# A nanobody against a putative quinol monooxygenase

The surface this nanobody covers is a helical stretch of its target, together with an adjoining loop and strand. Hydrophobic side chains lie there among polar and charged ones. The target is a putative quinol monooxygenase from Acetobacter sicerae, possibly just one domain of it. All structures and effects described here are a structural model's predictions, plausible but unverified by experiment.

Target: MSQIEVVAIVKVKPGKGDEAAAAMKACVVPSRAEATNHAYTPFRDLDAPETLVFIERWESRQALQDHLETSHFKNMAAILEPLLATPIEIHILQPV

Starting nanobody: EVQLVESGGGLVQAGGSLRLSCVASGITIGNLPLAWYRQPPGNERDWVATIFLSSTYYADSVKGRFTVSRDNAKNTLYLQMNSLEPEDTATYYCWDHLQDIWGQGTLVTVSS

Predicted structure:
Amino acid sequence: MSQIEVVAIVKVKPGKGDEAAAAMKACVVPSRAEATNHAYTPFRDLDAPETLVFIERWESRQALQDHLETSHFKNMAAILEPLLATPIEIHILQPV
Amino acid sequence: EVQLVESGGGLVQAGGSLRLSCVASGITIGNLPLAWYRQPPGNERDWVATIFLSSTYYADSVKGRFTVSRDNAKNTLYLQMNSLEPEDTATYYCWDHLQDIWGQGTLVTVSS
Repeated sequence: MSQIEVVAIVKVKPGKGDEAAAAMKACVVPSRAEATNHAYTPFRDLDAPETLVFIERWESRQALQDHLETSHFKNMAAILEPLLATPIEIHILQPV
Repeated sequence: EVQLVESGGGLVQAGGSLRLSCVASGITIGNLPLAWYRQPPGNERDWVATIFLSSTYYADSVKGRFTVSRDNAKNTLYLQMNSLEPEDTATYYCWDHLQDIWGQGTLVTVSS
């Protein structure tokens, strides 16, 4: 099994949900343009507006690692980091 | 091939300091989530510290005494250990969370 599913959980400070969502949305098109990406979609928790989630699929752990070194990821991370209430959680998953 | 190599361990008196290094090859450590773990003799590996982006996180047992950092120019992760106690005696490992890759470890022995 070569592909991995990834869930990234982004919890932000009160009132920062819209700003975080905008930064995450701006990262979508360039991330999906990476040859190793198969899915990259931000979501917002309907019951917790300061909790945002990426649901992603990558060809490999290396692909995910390379993604974190891209300029579009680094630009998004620079905007998100001061908004965070807790550390970004990354879960690397396989089907059950 | 991704490799992590720890160094800087040794024998130190209680109250002393050591700096551990973890040199990465086959990757650029950049903003990656990297961690230090330790395994005391006869025990399981325990989380020590994590660095991700520009943020650092520590286990309660080491907070205020240990500092994790990285030098991207040298592609190296560091653990500065101050005010060492005999309970800090362990083999210390660095871990690349995304690749699930561990170094071979470096032994730290703190004598009383």

Numbering is sequential along each chain, not by an antibody scheme. Target residues named here lie between 61 and 92; all others are the binder's. Each design is compared with the baseline, the best design so far.

## CDR3 against the helix and strand

What happens with L98G+D100A in CDR3?

Prediction: binding is far weaker, with no reliable pose. In the baseline, Leu98 nestles among the target's Leu64, Gln65, Ile90 and Ile92, while Asp100 only grazes Arg61. Glycine offers no side chain to fill that space, the likelier cause, although the replacements are not separated.

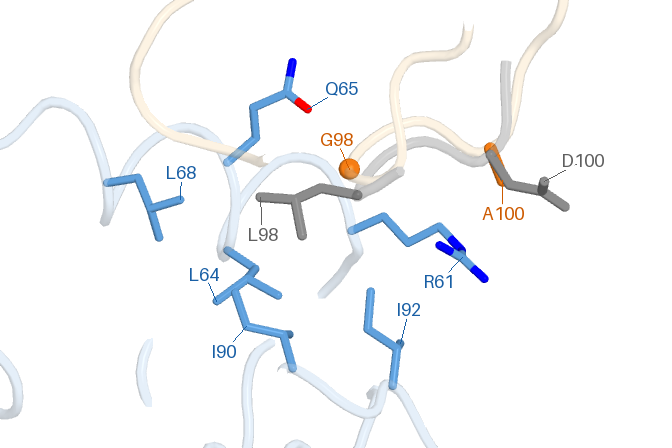
L98G+D100A overlaid on the baseline pose near Leu64, Ile90 and Ile92, with old side chains gray, new ones orange and target residues blue. Only one of the repeated predictions is pictured each time, with dashes for its possible hydrogen bonds; the text counts only contacts that most of the models share.

## CDR1 and CDR2 along the helices and loop

How does N31S+L53F fare?

Prediction: binding is about the same. Ser31 in CDR1 gains a backbone hydrogen bond to the target's Glu69, and Pro33 now meets Leu68. In CDR2, Phe53 keeps leucine's contacts with Ala77 and Glu81 but trades Phe73 for Lys74. The new contacts bring no net gain.

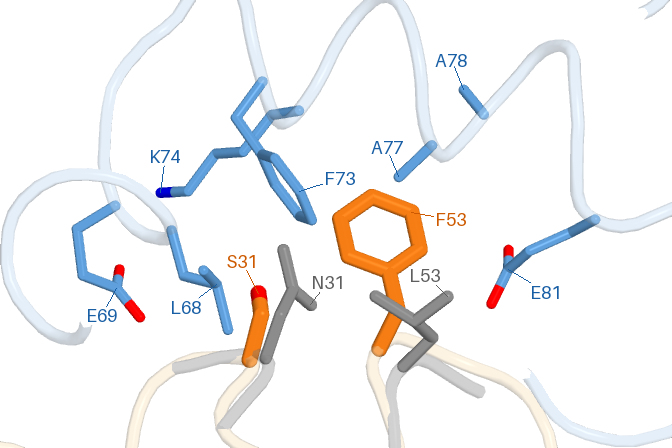
N31S+L53F near the target's Glu69, Phe73, Lys74 and Ala77.

What about F52T+Y57H in CDR2?

Prediction: the modelled complex is much weaker and its pose uncertain. Phe52 normally covers the target's Leu68, Ile88 and Ile90, and Tyr57 rests on Pro87. Small, polar threonine probably covers that greasy patch poorly, though histidine may contribute.

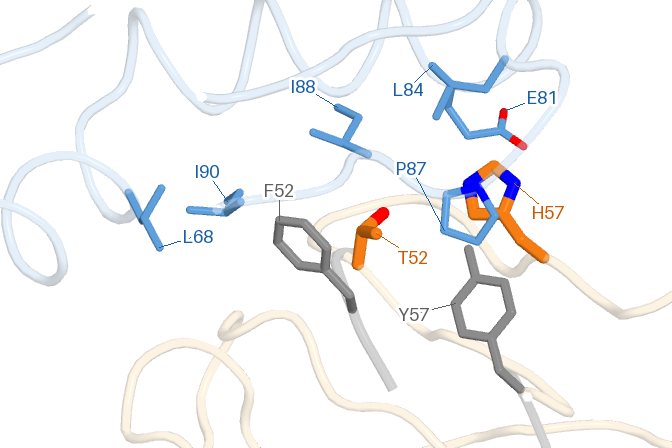
F52T+Y57H near the target's Leu68, Pro87, Ile88 and Ile90.

And N31E alone?

Prediction: weaker binding, without a dependable pose. Asn31 only brushes the target's Leu68, Glu69 and Lys74. A negative charge near Glu69 may be repelled, even with lysine nearby.

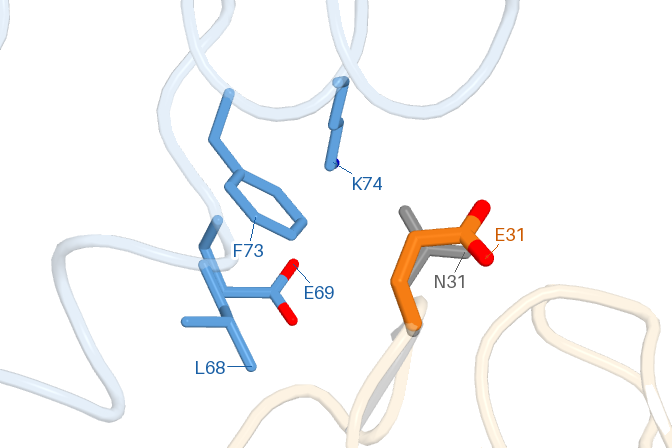
N31E near the target's Glu69 and Lys74.

What does G30N+Y57W do?

Prediction: little changes in binding. Asn30, like glycine, hardly reaches the target's Glu69, and Trp57 rests on Pro87 as tyrosine does. Leu53 loses contact with Glu81. The larger ring finds no additional partner.

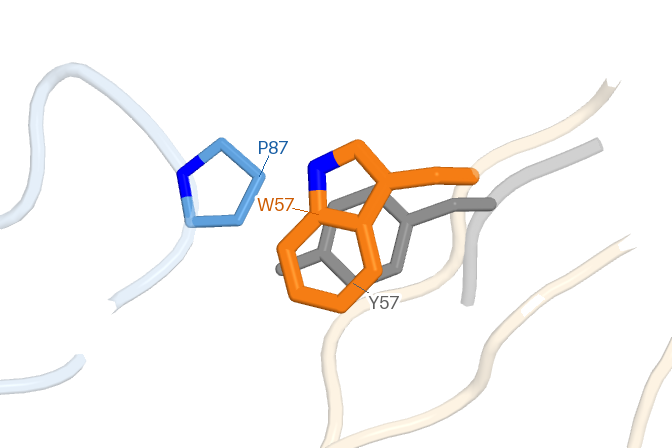
Y57W beside the target's Pro87.

Where does F52P+S55R lead?

Prediction: to far weaker binding and no settled pose. The pair removes both Phe52's ring and the Ser55 hydroxyl that bonds to the target's Glu81. Arginine could in principle pair with glutamate, but it is bulky, and proline constrains the backbone. Either could be responsible.

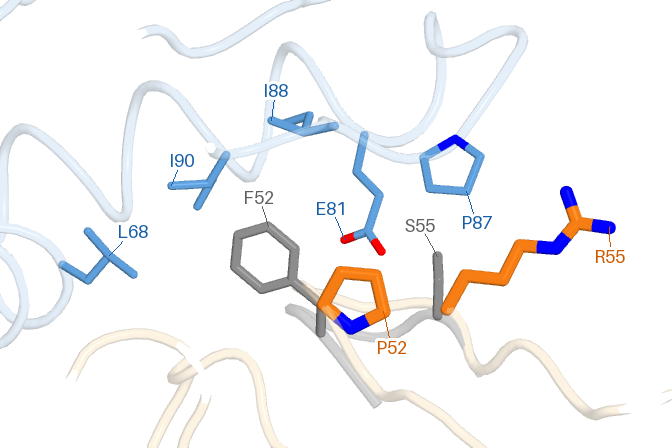
F52P+S55R overlaid on the baseline pose near the target's Glu81, Ile88 and Ile90.

What follows from G30S+L32K in CDR1?

Prediction: binding weakens, and the pose is unclear. Gly30 is marginal to the interface, whereas Leu32 leans on the target's Gln65. Lysine may put charge where a nonpolar surface fits, or serine may restrict a bend that glycine allows.

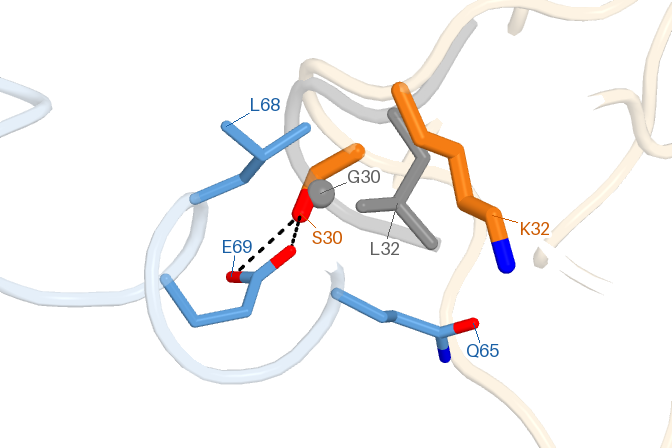
G30S+L32K near the target's Gln65, Leu68 and Glu69.

## CDR3 and its surroundings

How does H97K compare?

Prediction: it binds more weakly. His97 lies against the target's Ile90 and makes a backbone hydrogen bond to Arg61. Lys97 keeps the packing and bonds to Ile90's backbone, while Phe52 gains Phe73, but the Arg61 bond disappears. That link may matter more than the gains.

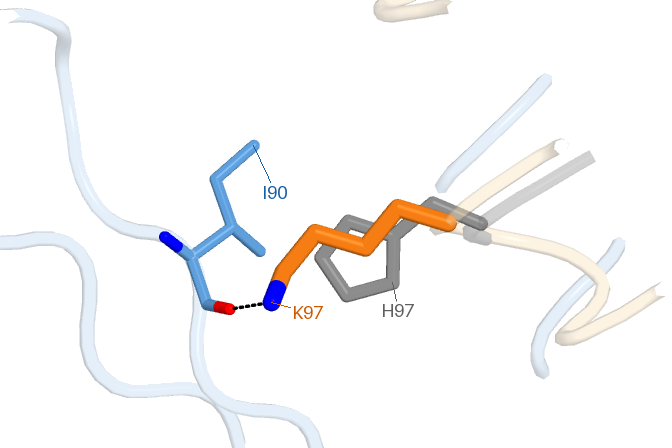
H97K beside the target's Ile90.

What is the effect of D100Y?

Prediction: weaker binding. Both side chains only skim the target's Arg61, and Phe52 loses Leu68. Removing a negative charge near arginine might cost some attraction, but the contacts do not settle it.

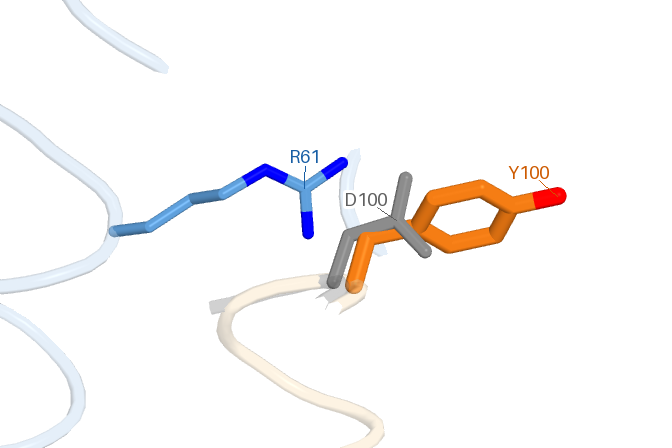
D100Y beside the target's Arg61.

What comes of T28K+L98I, spanning CDR1 and CDR3?

Prediction: binding is stronger, and this pair becomes the baseline. Ile98 retains the backbone bond to the target's Arg61 and packs against Leu64, Gln65 and Ile90. It exchanges Ile92 for Leu68, which Phe52 releases. Position 28 stays peripheral, brushing Gln65 instead of Glu69. Isoleucine's branching may fit better, or lysine's charge may suit the nearby glutamate; neither can take sole credit.

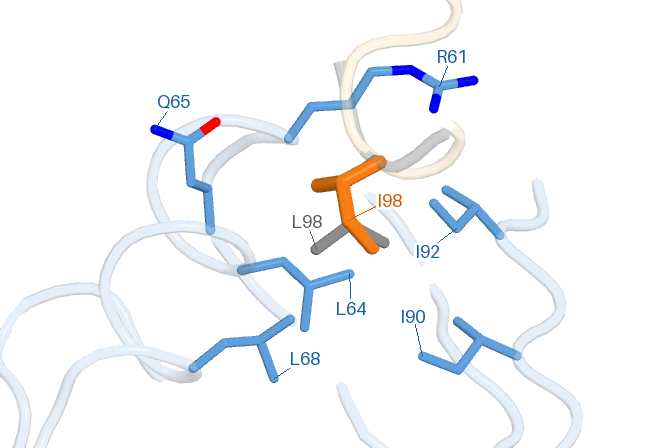
L98I among the target's Leu64, Gln65, Leu68, Ile90 and Ile92.

What if I98R comes next?

Prediction: a large drop in binding, with no trustworthy pose. Arginine would bring a long, charged side chain among the target's Leu64, Leu68 and Ile90, close to Arg61. Size and charge both seem ill suited.

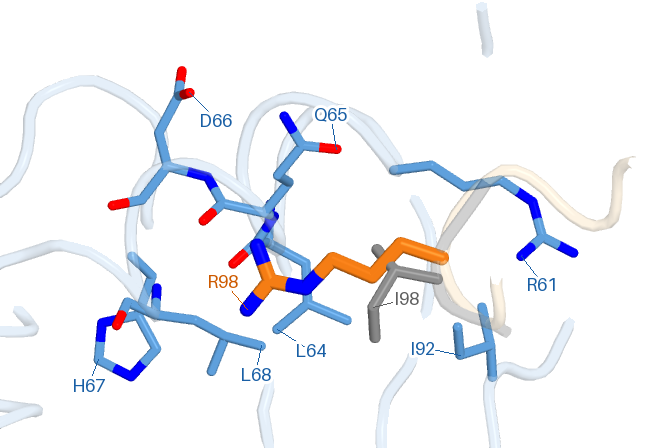
I98R overlaid on the baseline pose near the target's Arg61, Leu64 and Leu68.

How about I98L+Q99E?

Prediction: again far weaker, and the pose is unresolved. Gln99 hydrogen-bonds to the target's Gln62 and Gln65, and glutamate cannot donate such bonds through its side chain. Since leucine is accommodated at 98 in the starting design, glutamate is the main suspect, though reversing L98I may add to the loss.

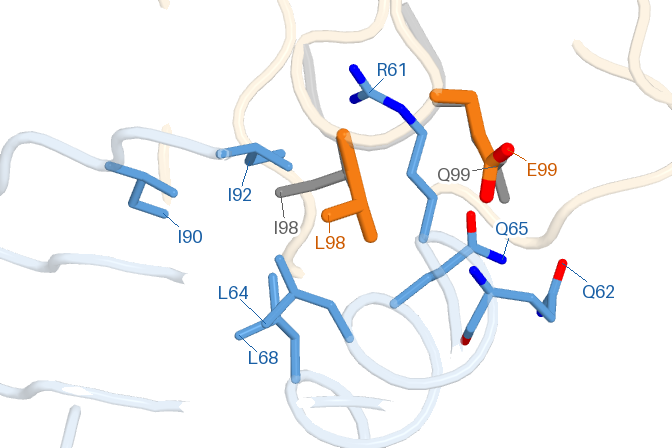
I98L+Q99E overlaid on the baseline pose near the target's Gln62, Leu64 and Gln65.

What does S54K do in neighbouring CDR2?

Prediction: binding stays roughly level. Ser54's hydrogen bonds to the target's Glu81 vanish, and lysine scarcely touches it. Those bonds may be worth little, or longer-range attraction may compensate.

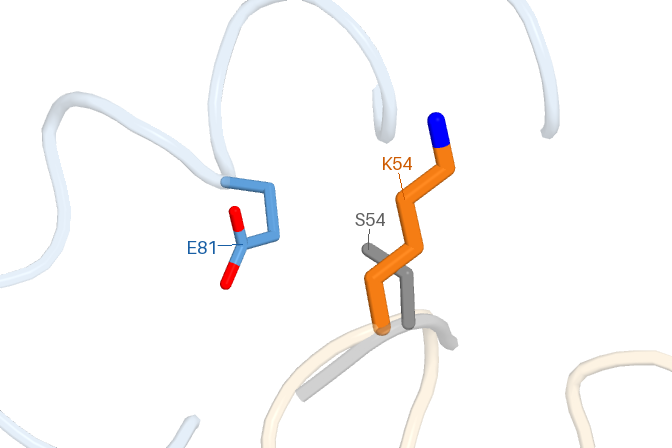
S54K beside the target's Glu81.

Back in CDR3, what about I98T?

Prediction: binding is much weaker. Thr98 keeps the target's Arg61 and Leu64 as partners and hydrogen-bonds to Gln65, but no longer packs against Leu68 or Ile90. His97 also loses a bond to Ile90's backbone. Although Asp96 gains a bond to Gln65 and Ser55 meets Pro87, these additions apparently cannot replace hydrophobic filling.

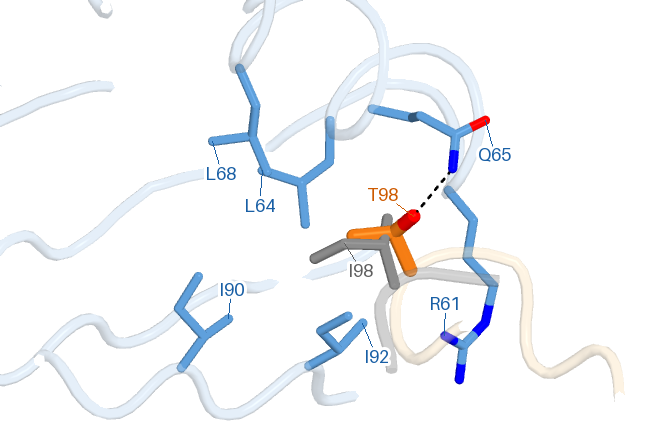
I98T among the target's Leu64, Gln65, Leu68 and Ile90.

How does D96E turn out?

Prediction: no appreciable change in binding. Asp96 barely reaches the target's Gln65, and the longer glutamate finds no steady partner. Ile98 slips off Ile90 without evident cost.

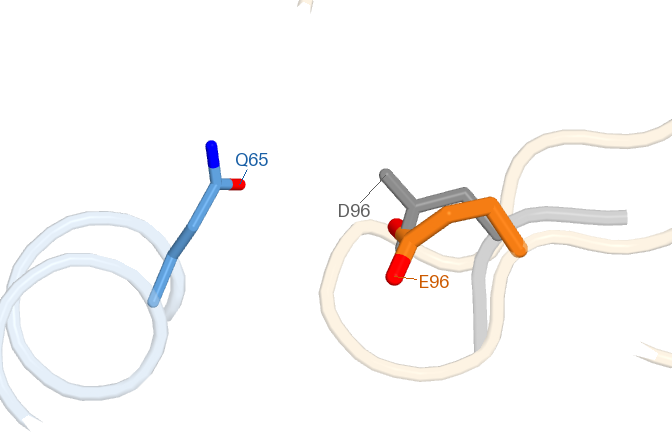
D96E near the target's Gln65.

What happens with L53R+I98L?

Prediction: far weaker binding, with no convincing pose. Leu53 ordinarily sits against the target's Phe73, Ala77 and Glu81. Arginine probably suits this largely nonpolar spot poorly despite the glutamate, but the return to Leu98 prevents a clean attribution.

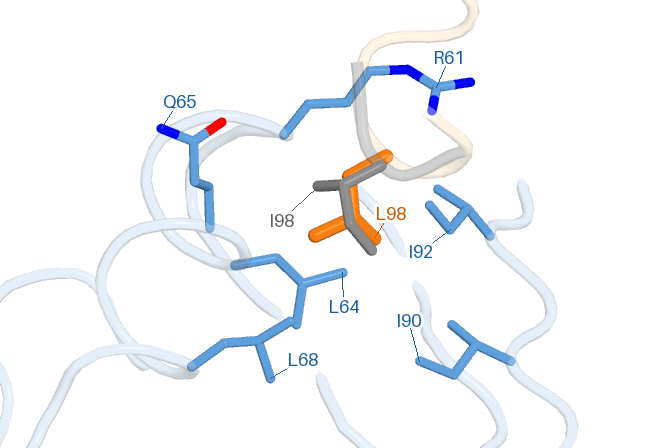
I98L overlaid on the baseline pose near the target's Leu64, Leu68 and Ile90.

And I98F?

Prediction: binding weakens sharply, leaving the pose in doubt. Phenylalanine is hydrophobic, but its rigid ring may be too large for the space between the target's Leu64, Leu68 and Ile90.

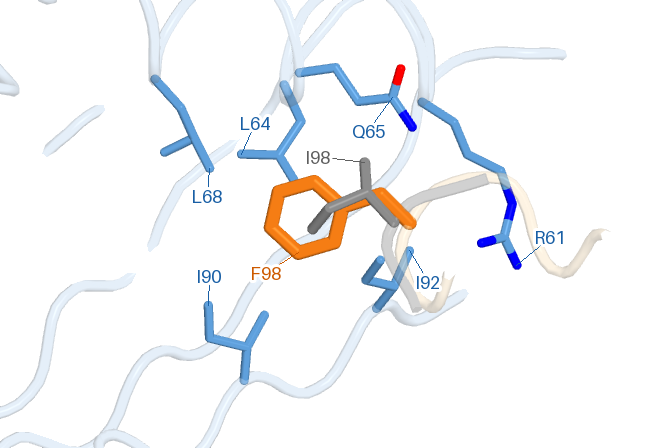
I98F among the target's Leu64, Leu68 and Ile90.

## The flanks near Pro87 and Phe73

What does Y57D bring to CDR2?

Prediction: stronger binding, so Y57D joins the baseline. Asp57 still rests on the target's Pro87. Ser55 now packs there too and gives up a hydrogen bond to Glu81, while Ile98 loses Ile90. The smaller residue may let the loop settle differently, but the contacts do not clearly explain the gain.

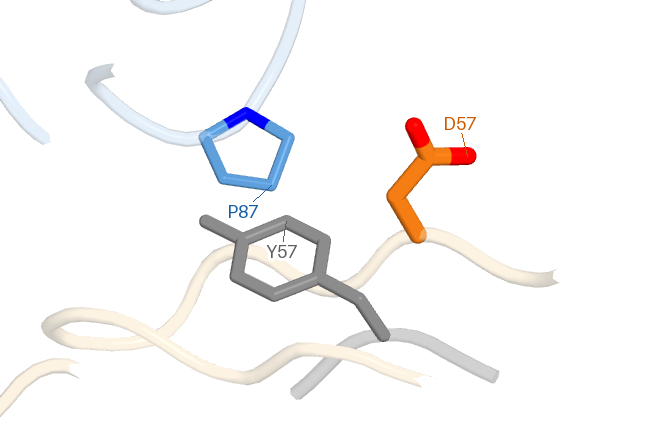
Y57D beside the target's Pro87.

How does L32H+L53F fare?

Prediction: weaker than the baseline. His32 packs on the target's Gln65, which Leu32 now only brushes, and Phe53 adds Ile88 to leucine's contacts. More contact does not help here. L53F appears earlier in a neutral pair, which tentatively points to histidine, though the background differs.

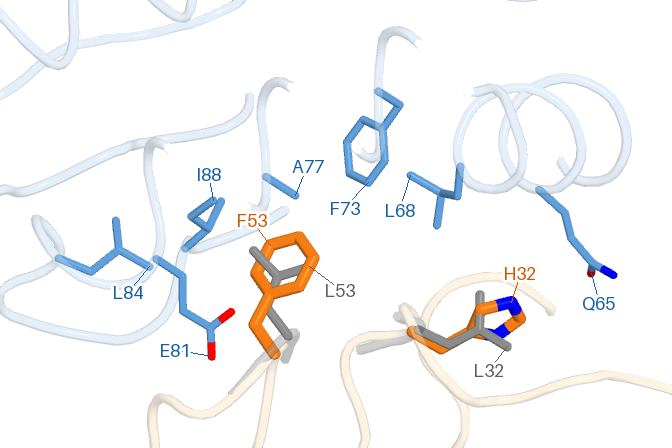
L32H+L53F near the target's Gln65, Phe73, Ala77 and Ile88.

## What this surface wants

The best design carries T28K+Y57D+L98I. Its predicted binding is far stronger than the starting nanobody's, with moderate confidence in the modelled interface.

Final nanobody: EVQLVESGGGLVQAGGSLRLSCVASGIKIGNLPLAWYRQPPGNERDWVATIFLSSTDYADSVKGRFTVSRDNAKNTLYLQMNSLEPEDTATYYCWDHIQDIWGQGTLVTVSS

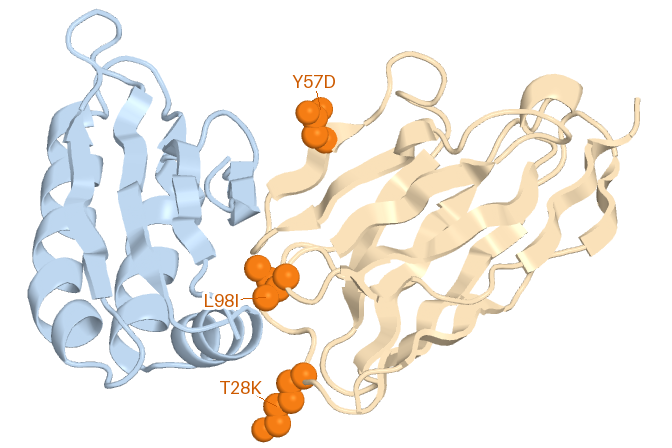
The whole final complex, with the target pale blue, the binder pale orange and side chains that differ from the start as orange spheres.

The predictions favor a medium-sized aliphatic side chain at binder position 98, against the target's Leu64, Gln65 and Leu68. Isoleucine serves in the best design, alongside Lys28; arginine, threonine and phenylalanine are strongly disfavored. On either side, they favor His97, linking the target's Arg61 and Ile90, and probably Gln99, whose neutral amide bonds to Gln62 and Gln65.

In CDR2, they favor keeping Phe52 over the target's Ile88 and Ile90 and a hydrophobic residue at 53 by Phe73 and Ala77, though this evidence comes from paired replacements. Beside the target's Pro87, aspartate at 57 is preferred to tyrosine. Positions 54 and 96 have some latitude.

At the edges, the predictions argue against glutamate at 31, tyrosine at 100 and, less certainly, polar replacements for Leu32. Above all, they discourage trading well-fitted hydrophobic packing for extra hydrogen bonds or bulk.